# Maturing an Antibody Fv against a Bacterial Tetrahydropterin Synthase

One lysine on a helix of this target draws a cluster of aspartates from the antibody's light chain. The target is bacterial 6-carboxy-5,6,7,8-tetrahydropterin synthase, and the binder is an Fv with a heavy chain (HC) and a light chain (LC). Every structure and every outcome here is computed; nothing has been measured at the bench.

Target sequence: MQELIITKIFSFGAAHNLDSYHGKCENLHGHNYRLEVSVKGVPDNEGMVIDYKVLKEIINKTVIEKLDHKYLNEVLDFSPTSENLLIWMKEKLENKLNSENYKLYKLVLWETESNKASIYV

Starting Fv, heavy chain then light chain: VH: EVQLVESGGGLIQPGGSLRLSCAASGLTISYNGMSWVRQAPGKGLEWVSVITSSGSTYYADSVKGRFTISRDNSKNTLYLQMNSLRAEDTAVYYCARRKNSKDSWGQGTLVTVSS VL: DIQMTQSPSSLSASVGDRVTITCQASQDILADLNWYQQKPGKAPKLLIYDADDLHTGVPSRFSGSGSGTDFTFTISSLQPEDIATYYCQQLMNLRYTFGQGTRLEIK

In silico complex, binder last:
Amino acid sequence: MQELIITKIFSFGAAHNLDSYHGKCENLHGHNYRLEVSVKGVPDNEGMVIDYKVLKEIINKTVIEKLDHKYLNEVLDFSPTSENLLIWMKEKLENKLNSENYKLYKLVLWETESNKASIYV
Amino acid sequence: EVQLVESGGGLIQPGGSLRLSCAASGLTISYNGMSWVRQAPGKGLEWVSVITSSGSTYYADSVKGRFTISRDNSKNTLYLQMNSLRAEDTAVYYCARRKNSKDSWGQGTLVTVSS
Amino acid sequence: DIQMTQSPSSLSASVGDRVTITCQASQDILADLNWYQQKPGKAPKLLIYDADDLHTGVPSRFSGSGSGTDFTFTISSLQPEDIATYYCQQLMNLRYTFGQGTRLEIK
Repeated sequence: MQELIITKIFSFGAAHNLDSYHGKCENLHGHNYRLEVSVKGVPDNEGMVIDYKVLKEIINKTVIEKLDHKYLNEVLDFSPTSENLLIWMKEKLENKLNSENYKLYKLVLWETESNKASIYV
Repeated sequence: EVQLVESGGGLIQPGGSLRLSCAASGLTISYNGMSWVRQAPGKGLEWVSVITSSGSTYYADSVKGRFTISRDNSKNTLYLQMNSLRAEDTAVYYCARRKNSKDSWGQGTLVTVSS
Repeated sequence: DIQMTQSPSSLSASVGDRVTITCQASQDILADLNWYQQKPGKAPKLLIYDADDLHTGVPSRFSGSGSGTDFTFTISSLQPEDIATYYCQQLMNLRYTFGQGTRLEIK
């Protein structure tokens, strides 16, 4: 059986404050995040690993709508670094994107055009 | 194994003050959002307060201005300072860790506010 | 605050019955809802998180469904040890409000 990886890309905008132990002042920071969601599996009888519309709905209702246009410090109880966001996203999604023929494989979160963090599942 | 153990409950007169403690083991309090939840005798669960890993605090309207959540990271202990206590504050107080599938609760400590 | 309205407030059912409890949020909370079981004298126990994800070690007769504002908790075949009070809780924001609870008894 041939396994494939499919990826869907999402965008959301959010703001956060991150504390610093080295005397840096707290500042509100806004970012245009880009989230890549990769699912690994074997195509079903219709030739799909997962329907892109189903994947879109799961990610929107689980992650995007919670974070988009939000002050992350008011909706998350952990420090909203890209690394912590990825860990949180993996925990929210891994059971929802788990089927007989596919599983969540990888998440990539771009905080800027040049800065990304990744987590394998 | 995560264990949360509350202490400091007891009988207090209205207008008095009391400090609850929650000693944690198996988790680091400063890395987690930590909450206080209370339950009046025969009543349902009521969220009271949260402190985030970054130290931000939030309170139920019924306790805002009277209660203060805090933590001592060197002792891995969560606190709830309760001032200007009222009869309606009578409840079992639980500390809890809020982390998706890894929710943890203490056994609770009873606070009774009565003349 | 986001209000969580849980119904019914109490119910009685027989061993083997299908039991359904509902929870309605005053605004869209996506799937950010937990279900807890609480037995007398004990702390609450997480059964279901994120609306439909079964917590580790929880029997498969327990399930959850829904998103947005309307959520359902189901016990497919009631067992004697399921006597408890059940609560929903929203986690959409950091003011983690609970439903009023549902007391479940065996006939």

Binder residues carry the prefix HC or LC and are numbered straight along each chain; residues without a prefix belong to the target. The lysine is K96. In the starting model, LC D50, D52 and D53 all form salt bridges with it, while LC D32 pairs with K66 and K92. The heavy chain covers the neighboring loop around D77 and F78. Each mutant below is compared with the parent, the best design so far.

## HC G33→R + HC R98→Y + LC D50→Q

This triple mutant is far inferior by the score, so the parent stays. LC D50, in CDR-L2, packs on K92, forms a salt bridge with it, and makes a backbone H-bond to K96. HC G33 and R98 only graze D77. The mutant has no reliable modelled placement, so its new contacts are unknown. One plausible factor is that glutamine lacks the charge that pairs with K92.

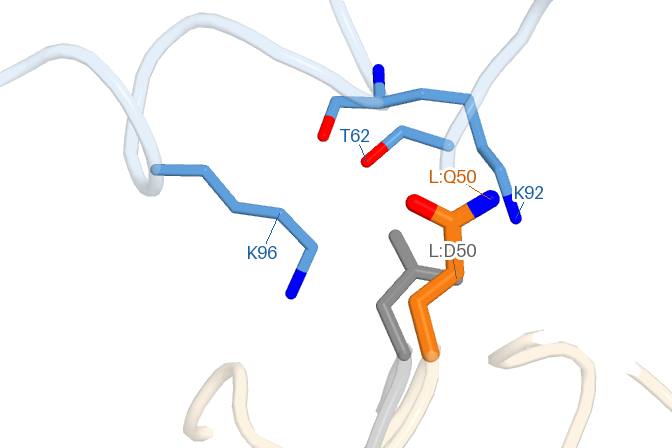
LC D50→Q near T62, K92 and K96, with the mutant laid onto the parent's pose; the old side chain is gray, the new one orange and the target blue. Dashes in these pictures mark polar contacts in a single prediction; the discussion ignores those that don't recur across predictions.

## HC T52→S + LC D50→I + LC L91→F

Far inferior by the score is the result here too, and the parent is kept. HC T52 packs on D77 from CDR-H2, and LC L91 reaches K66 through its backbone. Isoleucine at LC 50 is greasy and uncharged, which probably suits a lysine-rich patch poorly. The model does not settle on a trustworthy pose, so the three mutations cannot be separated.

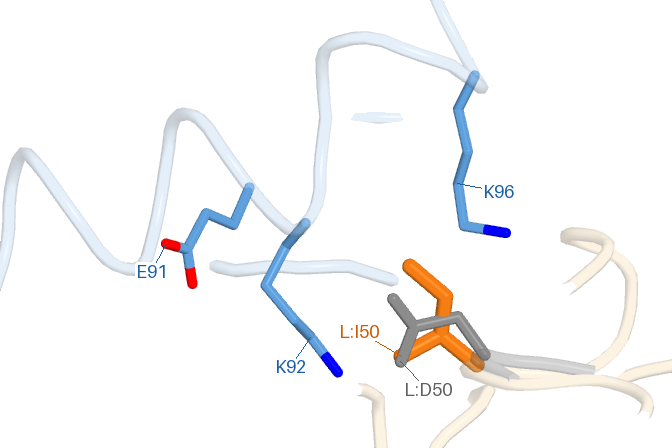
LC D50→I near E91, K92 and K96, with the mutant laid onto the parent's pose.

## HC S53→D + LC D52→L + LC L94→Y

By the score, this mutant is far inferior to the parent, which remains in place. HC S53 shares a backbone-backbone H-bond with D77, packs on F78, and H-bonds to the backbone of S79. LC L94 packs along E74, V75, L76 and D77. LC D52 holds a salt bridge with K96 that leucine cannot make, a likely contributor to the loss. The mutant's own contacts are not reliably modelled.

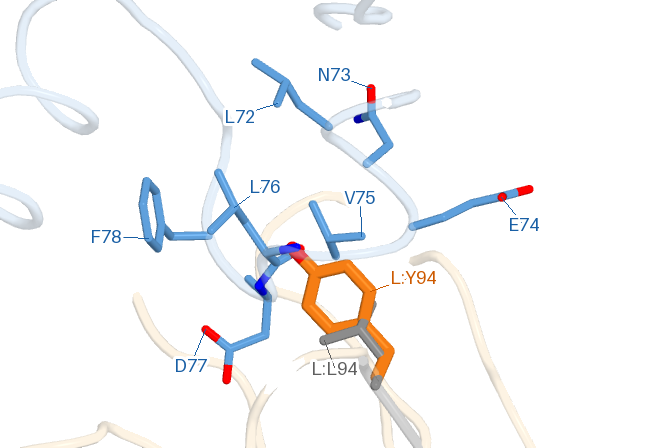
LC L94→Y near target residues L72 to F78, with the mutant laid onto the parent's pose.

## HC G33→N + LC L91→M + LC Y96→T

The score again puts the mutant far below the parent, which does not change. LC Y96, in CDR-L3, H-bonds to D77; threonine is much shorter and may not reach. HC G33 touches D77 only lightly, and LC L91 meets K66 through its backbone, so the contacts offer no clear reason for either of those positions to matter. No dependable pose is available for the mutant.

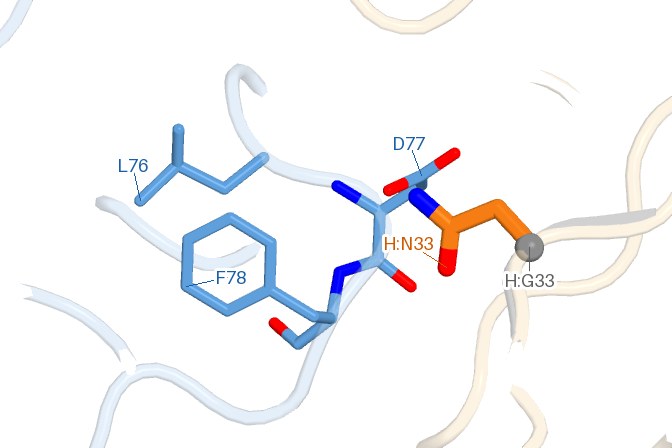
HC G33→N near L76, D77 and F78, with the mutant laid onto the parent's pose.

## HC S53→E + LC L91→K + LC Y96→L

This mutant is inferior by the score, though not drastically, and the parent is retained. Here the model does show contacts. HC E53 keeps everything S53 had with D77, F78 and S79. LC K91 keeps its backbone H-bond to K66 but brings a positive charge near K92. LC L96 loses the H-bond to D77 and finds no steady partner, while LC L94 gives up its packing on V75. Losing the polar tyrosine at LC 96 is the likeliest weakness.

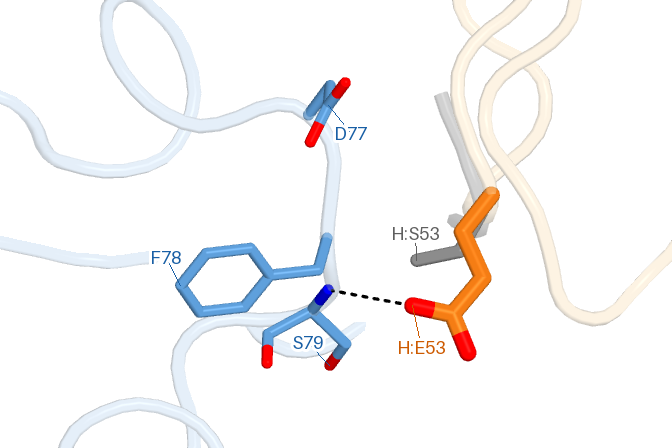
HC S53→E near D77, F78 and S79.

## HC T52→S + HC S53→L + HC Y58→N

Three changes in CDR-H2 give a mutant far inferior by the score; the parent stands. In the parent, T52 packs on D77, S53 sits against D77, F78 and S79, and Y58 H-bonds to the backbone of N73. Leucine at HC 53 may simply be too bulky for this close-packed spot. With no confident model of the mutant, that remains a guess.

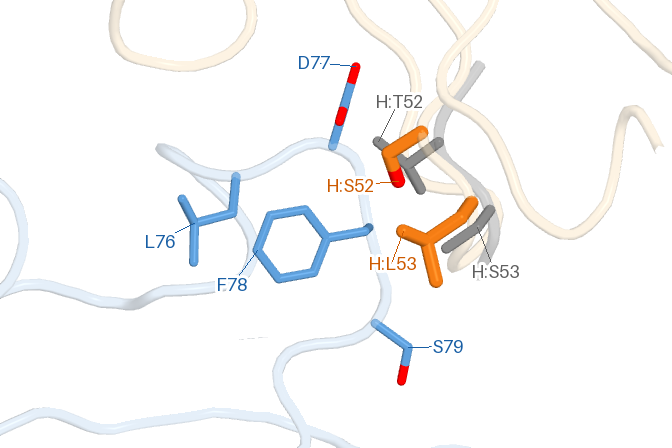
HC S53→L and HC T52→S near L76, D77, F78 and S79, with the mutant laid onto the parent's pose.

## HC S53→E + HC N100→L + LC L94→N

Measured by the score, the mutant is far inferior, and the parent carries on. HC N100, in CDR-H3, H-bonds to E91, while LC L94 packs on the stretch from E74 to D77. Asparagine at LC 94 is smaller and polar, so it probably packs less well there. The mutant's placement is too uncertain to show what replaces these contacts.

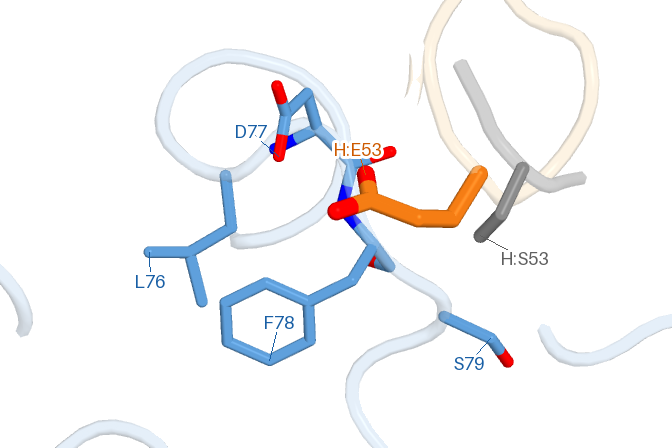
HC S53→E near L76, D77, F78 and S79, with the mutant laid onto the parent's pose.

## HC G33→K + LC L94→N

This double mutant is inferior by the score, and the parent holds its place. HC G33 has only a light touch on D77, whereas LC L94 lies across E74, V75, L76 and D77. Trading leucine's greasy side chain for a polar one plausibly costs packing, but HC K33 changes at the same time and neither new residue is confidently placed.

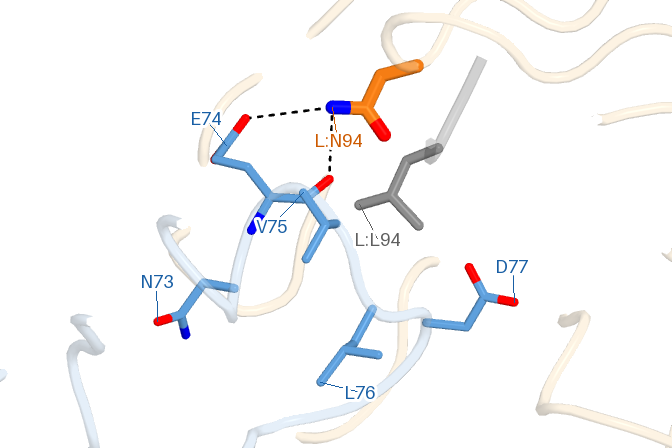
LC L94→N near N73, E74, V75, L76 and D77.

## HC N100→E + LC D53→F + LC L94→G

Far inferior by the score, this mutant leaves the parent unchanged. HC N100 H-bonds to E91, LC D53 forms a salt bridge with K96, and LC L94 packs on E74 through D77. Glutamate at HC 100 would put a negative charge near the like-charged E91, a probable source of repulsion. The new contacts themselves cannot be read from the model.

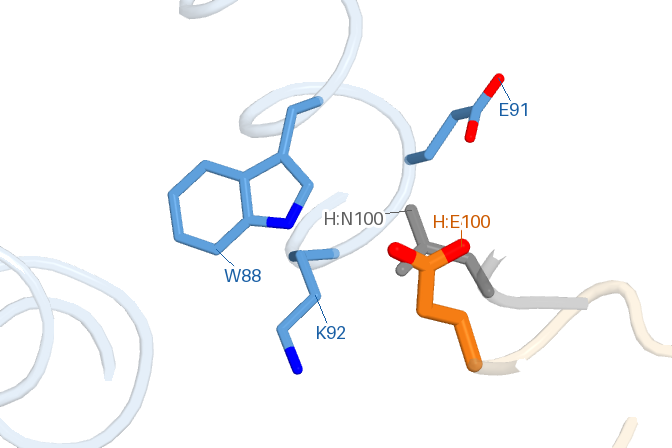
HC N100→E near W88, E91 and K92.

## HC N32→D + HC N100→S + LC M92→R

The mutant proves far inferior by the score, and the parent is kept. HC N32 has no steady contact with the target, HC N100 H-bonds to E91, and LC M92 makes a backbone H-bond to K66. Arginine at LC 92 would bring a positive charge close to that lysine, which is likely unfavorable. No reliable pose exists to test the idea.

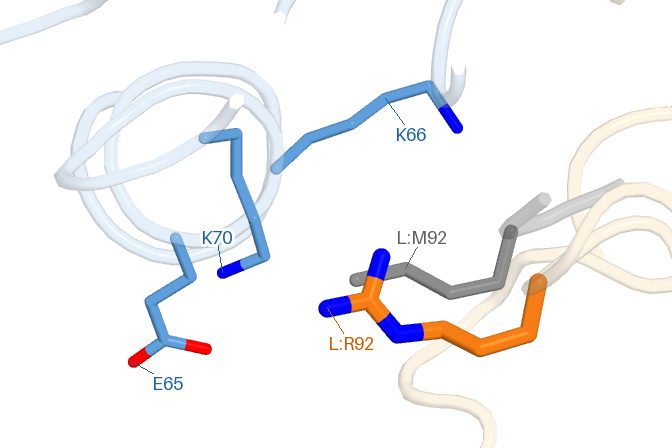
LC M92→R near E65, K66 and K70.

## HC S54→T + HC R98→K

This mutant is superior by the score and becomes the new parent, carrying HC T54 and K98 forward. S54, in CDR-H2, barely meets N73; T54 packs on S79, perhaps thanks to its extra methyl group. Next to it, HC S53 gains an H-bond to the backbone of D77. HC 98 grazes D77 both before and after, so its contacts explain little.

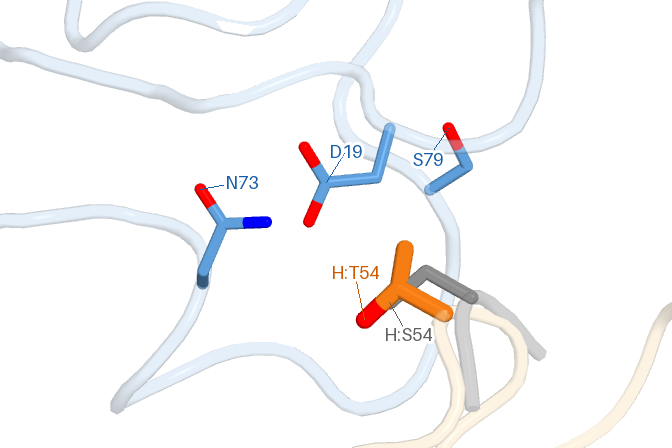
HC S54→T near D19, N73 and S79.

## HC N100→F + HC S101→V + LC A31→L

Superior by the score, this mutant is the next parent, and all three mutations are carried forward. In the previous parent, HC N100 has only light contact with W88, E91 and K92. F100 packs on F78, N84, I87, W88 and E91. HC V101 packs on E91 and K92, where S101 has no steady contact, and LC L31 packs on K61, T62 and K96, where A31 barely meets K61. The larger greasy surface probably helps, even though HC S53 loses its H-bond to the backbone of D77.

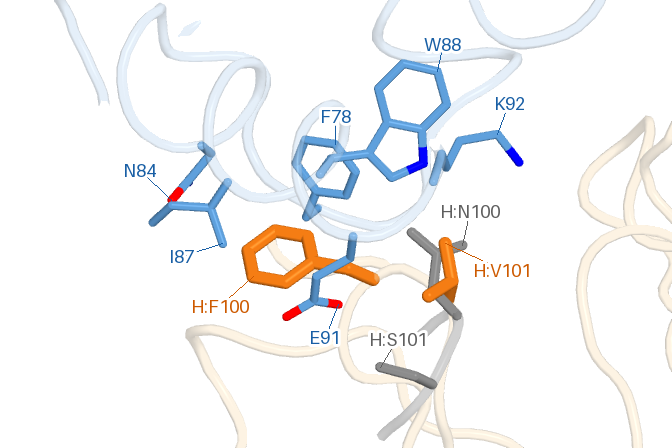
HC N100→F and HC S101→V near F78, N84, I87, W88, E91 and K92, with the old binder laid onto the new pose.

## HC T52→V + HC S53→R + LC D53→N

The score makes this mutant far inferior, and the parent stays. HC V52 still packs on D77. HC R53 keeps its packing on F78 but loses the H-bonds to D77 and S79, perhaps because arginine is too large to sit as serine does. LC N53 also loses the salt bridge with K96 and much of the packing on N95 and K96, so the blame may be shared.

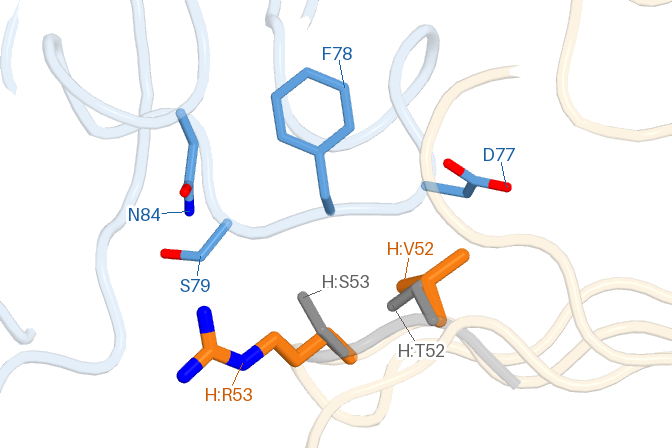
HC S53→R and HC T52→V near D77, F78, S79 and N84.

## HC S30→R + HC S53→A + LC D53→S

This mutant is superior by the score; it becomes the parent, with all three mutations carried forward. HC A53 gives up the H-bond to S79 but keeps the backbone pairing with D77 and the packing on F78, so a small residue seems to suffice. HC R30, in CDR-H1, lightly touches Y21. LC S53 exchanges the salt bridge with K96 for an H-bond, while LC D50 gains packing and a salt bridge with that same lysine. Which change matters most is unresolved.

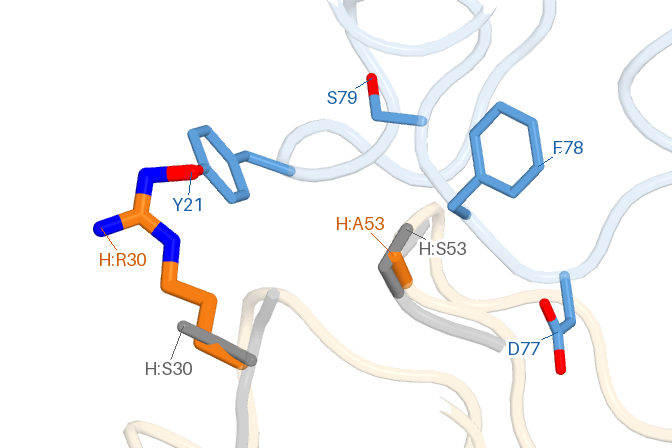
HC S53→A and HC S30→R near Y21, D77, F78 and S79.

## HC R30→L + HC F100→H + LC D32→Y

Inferior by the score, the mutant does not replace the parent. HC H100 gains an H-bond to E91 but no longer packs on N84 or I87; the more polar ring probably suits this greasy contact less well. HC L30 loses the light touch on Y21. LC Y32 gives up salt bridges with K66 and K92 for packing and an H-bond to the backbone of T62, and LC D50 loses its contacts with K96.

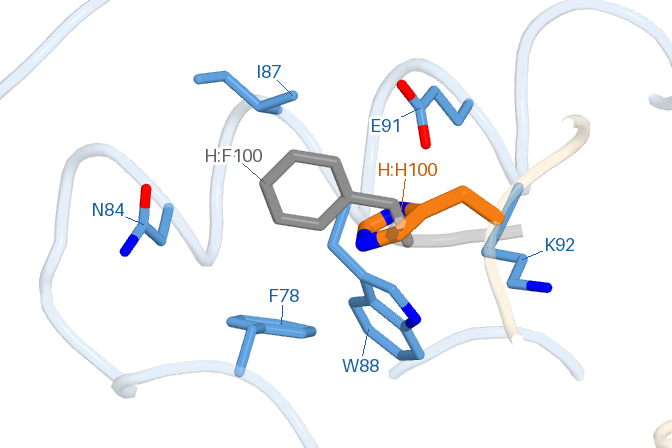
HC F100→H near F78, N84, I87, W88, E91 and K92.

## HC G55→D + HC F100→H + LC L31→E

This mutant is far inferior by the score, and the parent remains. HC H100 H-bonds to the backbone of K92 but loses its packing on F78, N84 and I87, again a likely cost of replacing phenylalanine. LC E31 gains a salt bridge with K96 and an H-bond to T62 in place of leucine's packing. HC D55 loses the slight contact G55 has with S20, and LC D50 no longer packs on K92.

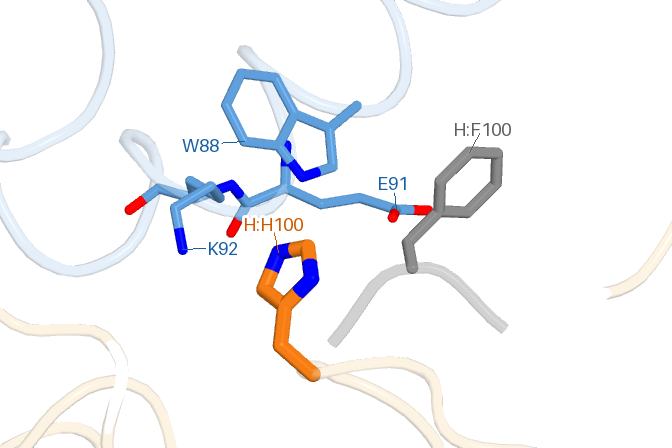
HC F100→H near W88, E91 and K92, with the old binder laid onto the new pose.

## HC F100→S + LC L31→I + LC D32→E

The score rates this mutant inferior, and the parent is retained. LC I31 keeps the packing on K61, T62 and K96, and LC E32 keeps the salt bridges with K66 and K92. HC S100 retains only a faint contact with K92, probably because serine is too small to fill phenylalanine's place. HC V101 also loses its backbone H-bond to E91, and LC D50 its salt bridge with K96.

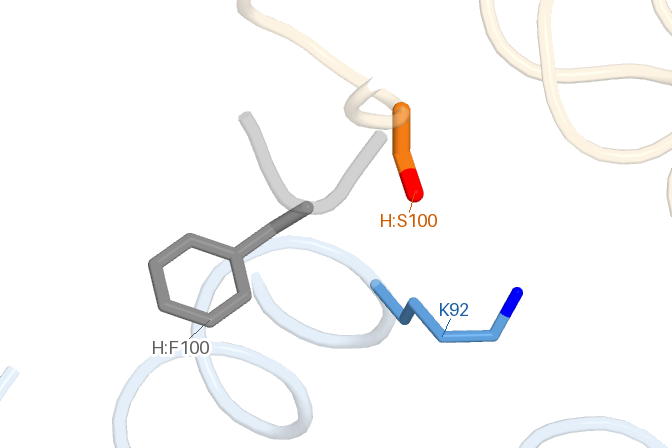
HC F100→S near K92, with the old binder laid onto the new pose.

## The best design

The overall best is the mutant that brings in HC S30→R, HC S53→A and LC D53→S on top of HC S54→T, R98→K, N100→F, S101→V and LC A31→L. By the score it is far superior to the starting Fv, and its predicted interface is confident.

Final Fv, heavy chain then light chain: VH: EVQLVESGGGLIQPGGSLRLSCAASGLTIRYNGMSWVRQAPGKGLEWVSVITATGSTYYADSVKGRFTISRDNSKNTLYLQMNSLRAEDTAVYYCARKKFVKDSWGQGTLVTVSS VL: DIQMTQSPSSLSASVGDRVTITCQASQDILLDLNWYQQKPGKAPKLLIYDADSLHTGVPSRFSGSGSGTDFTFTISSLQPEDIATYYCQQLMNLRYTFGQGTRLEIK

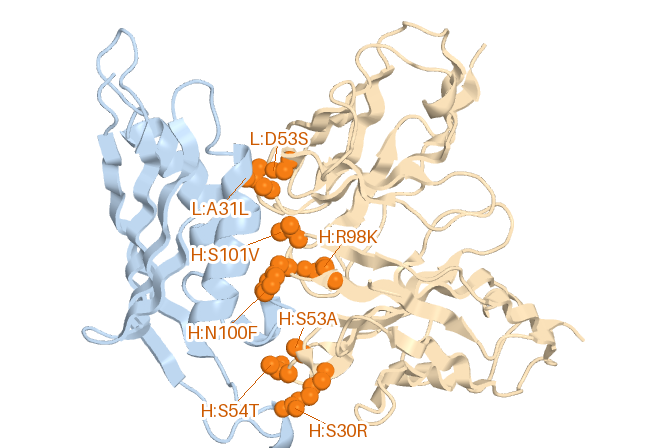
The whole final complex, with the target pale blue, the binder pale orange, and side chains that differ from the start as orange spheres.

## What this target wants from a binder

Every mutant combines mutations, so these lessons are what the predictions favor, not isolated effects.

The lysines K66, K92 and K96 favor acids at LC 32, 50 and 52. Neutral replacements at LC 50 and 52 appear only in far inferior mutants. At LC 32, glutamate preserves the salt bridges, so its mutant's loss probably lies elsewhere. LC 53 is more tolerant: serine works in the best design, although asparagine appears in a losing one.

The groove lined by F78, N84, I87 and W88 favors a large aromatic, greasy side chain at HC 100. Phenylalanine serves best; histidine and serine lose packing, and glutamate risks repulsion from E91. Valine at HC 101 and leucine at LC 31 add packing alongside.

Around D77, the predictions favor a small residue at HC 53, threonine at HC 52 and 54, glycine at HC 33, leucine at LC 94 and tyrosine at LC 96. LC 91 and 92 meet K66 through their backbones, so their side chains matter less clearly, but added positive charge there looks unwise. Above all, avoid bulk at HC 53, polar or missing side chains at LC 94, and the loss of negative charge facing the lysines.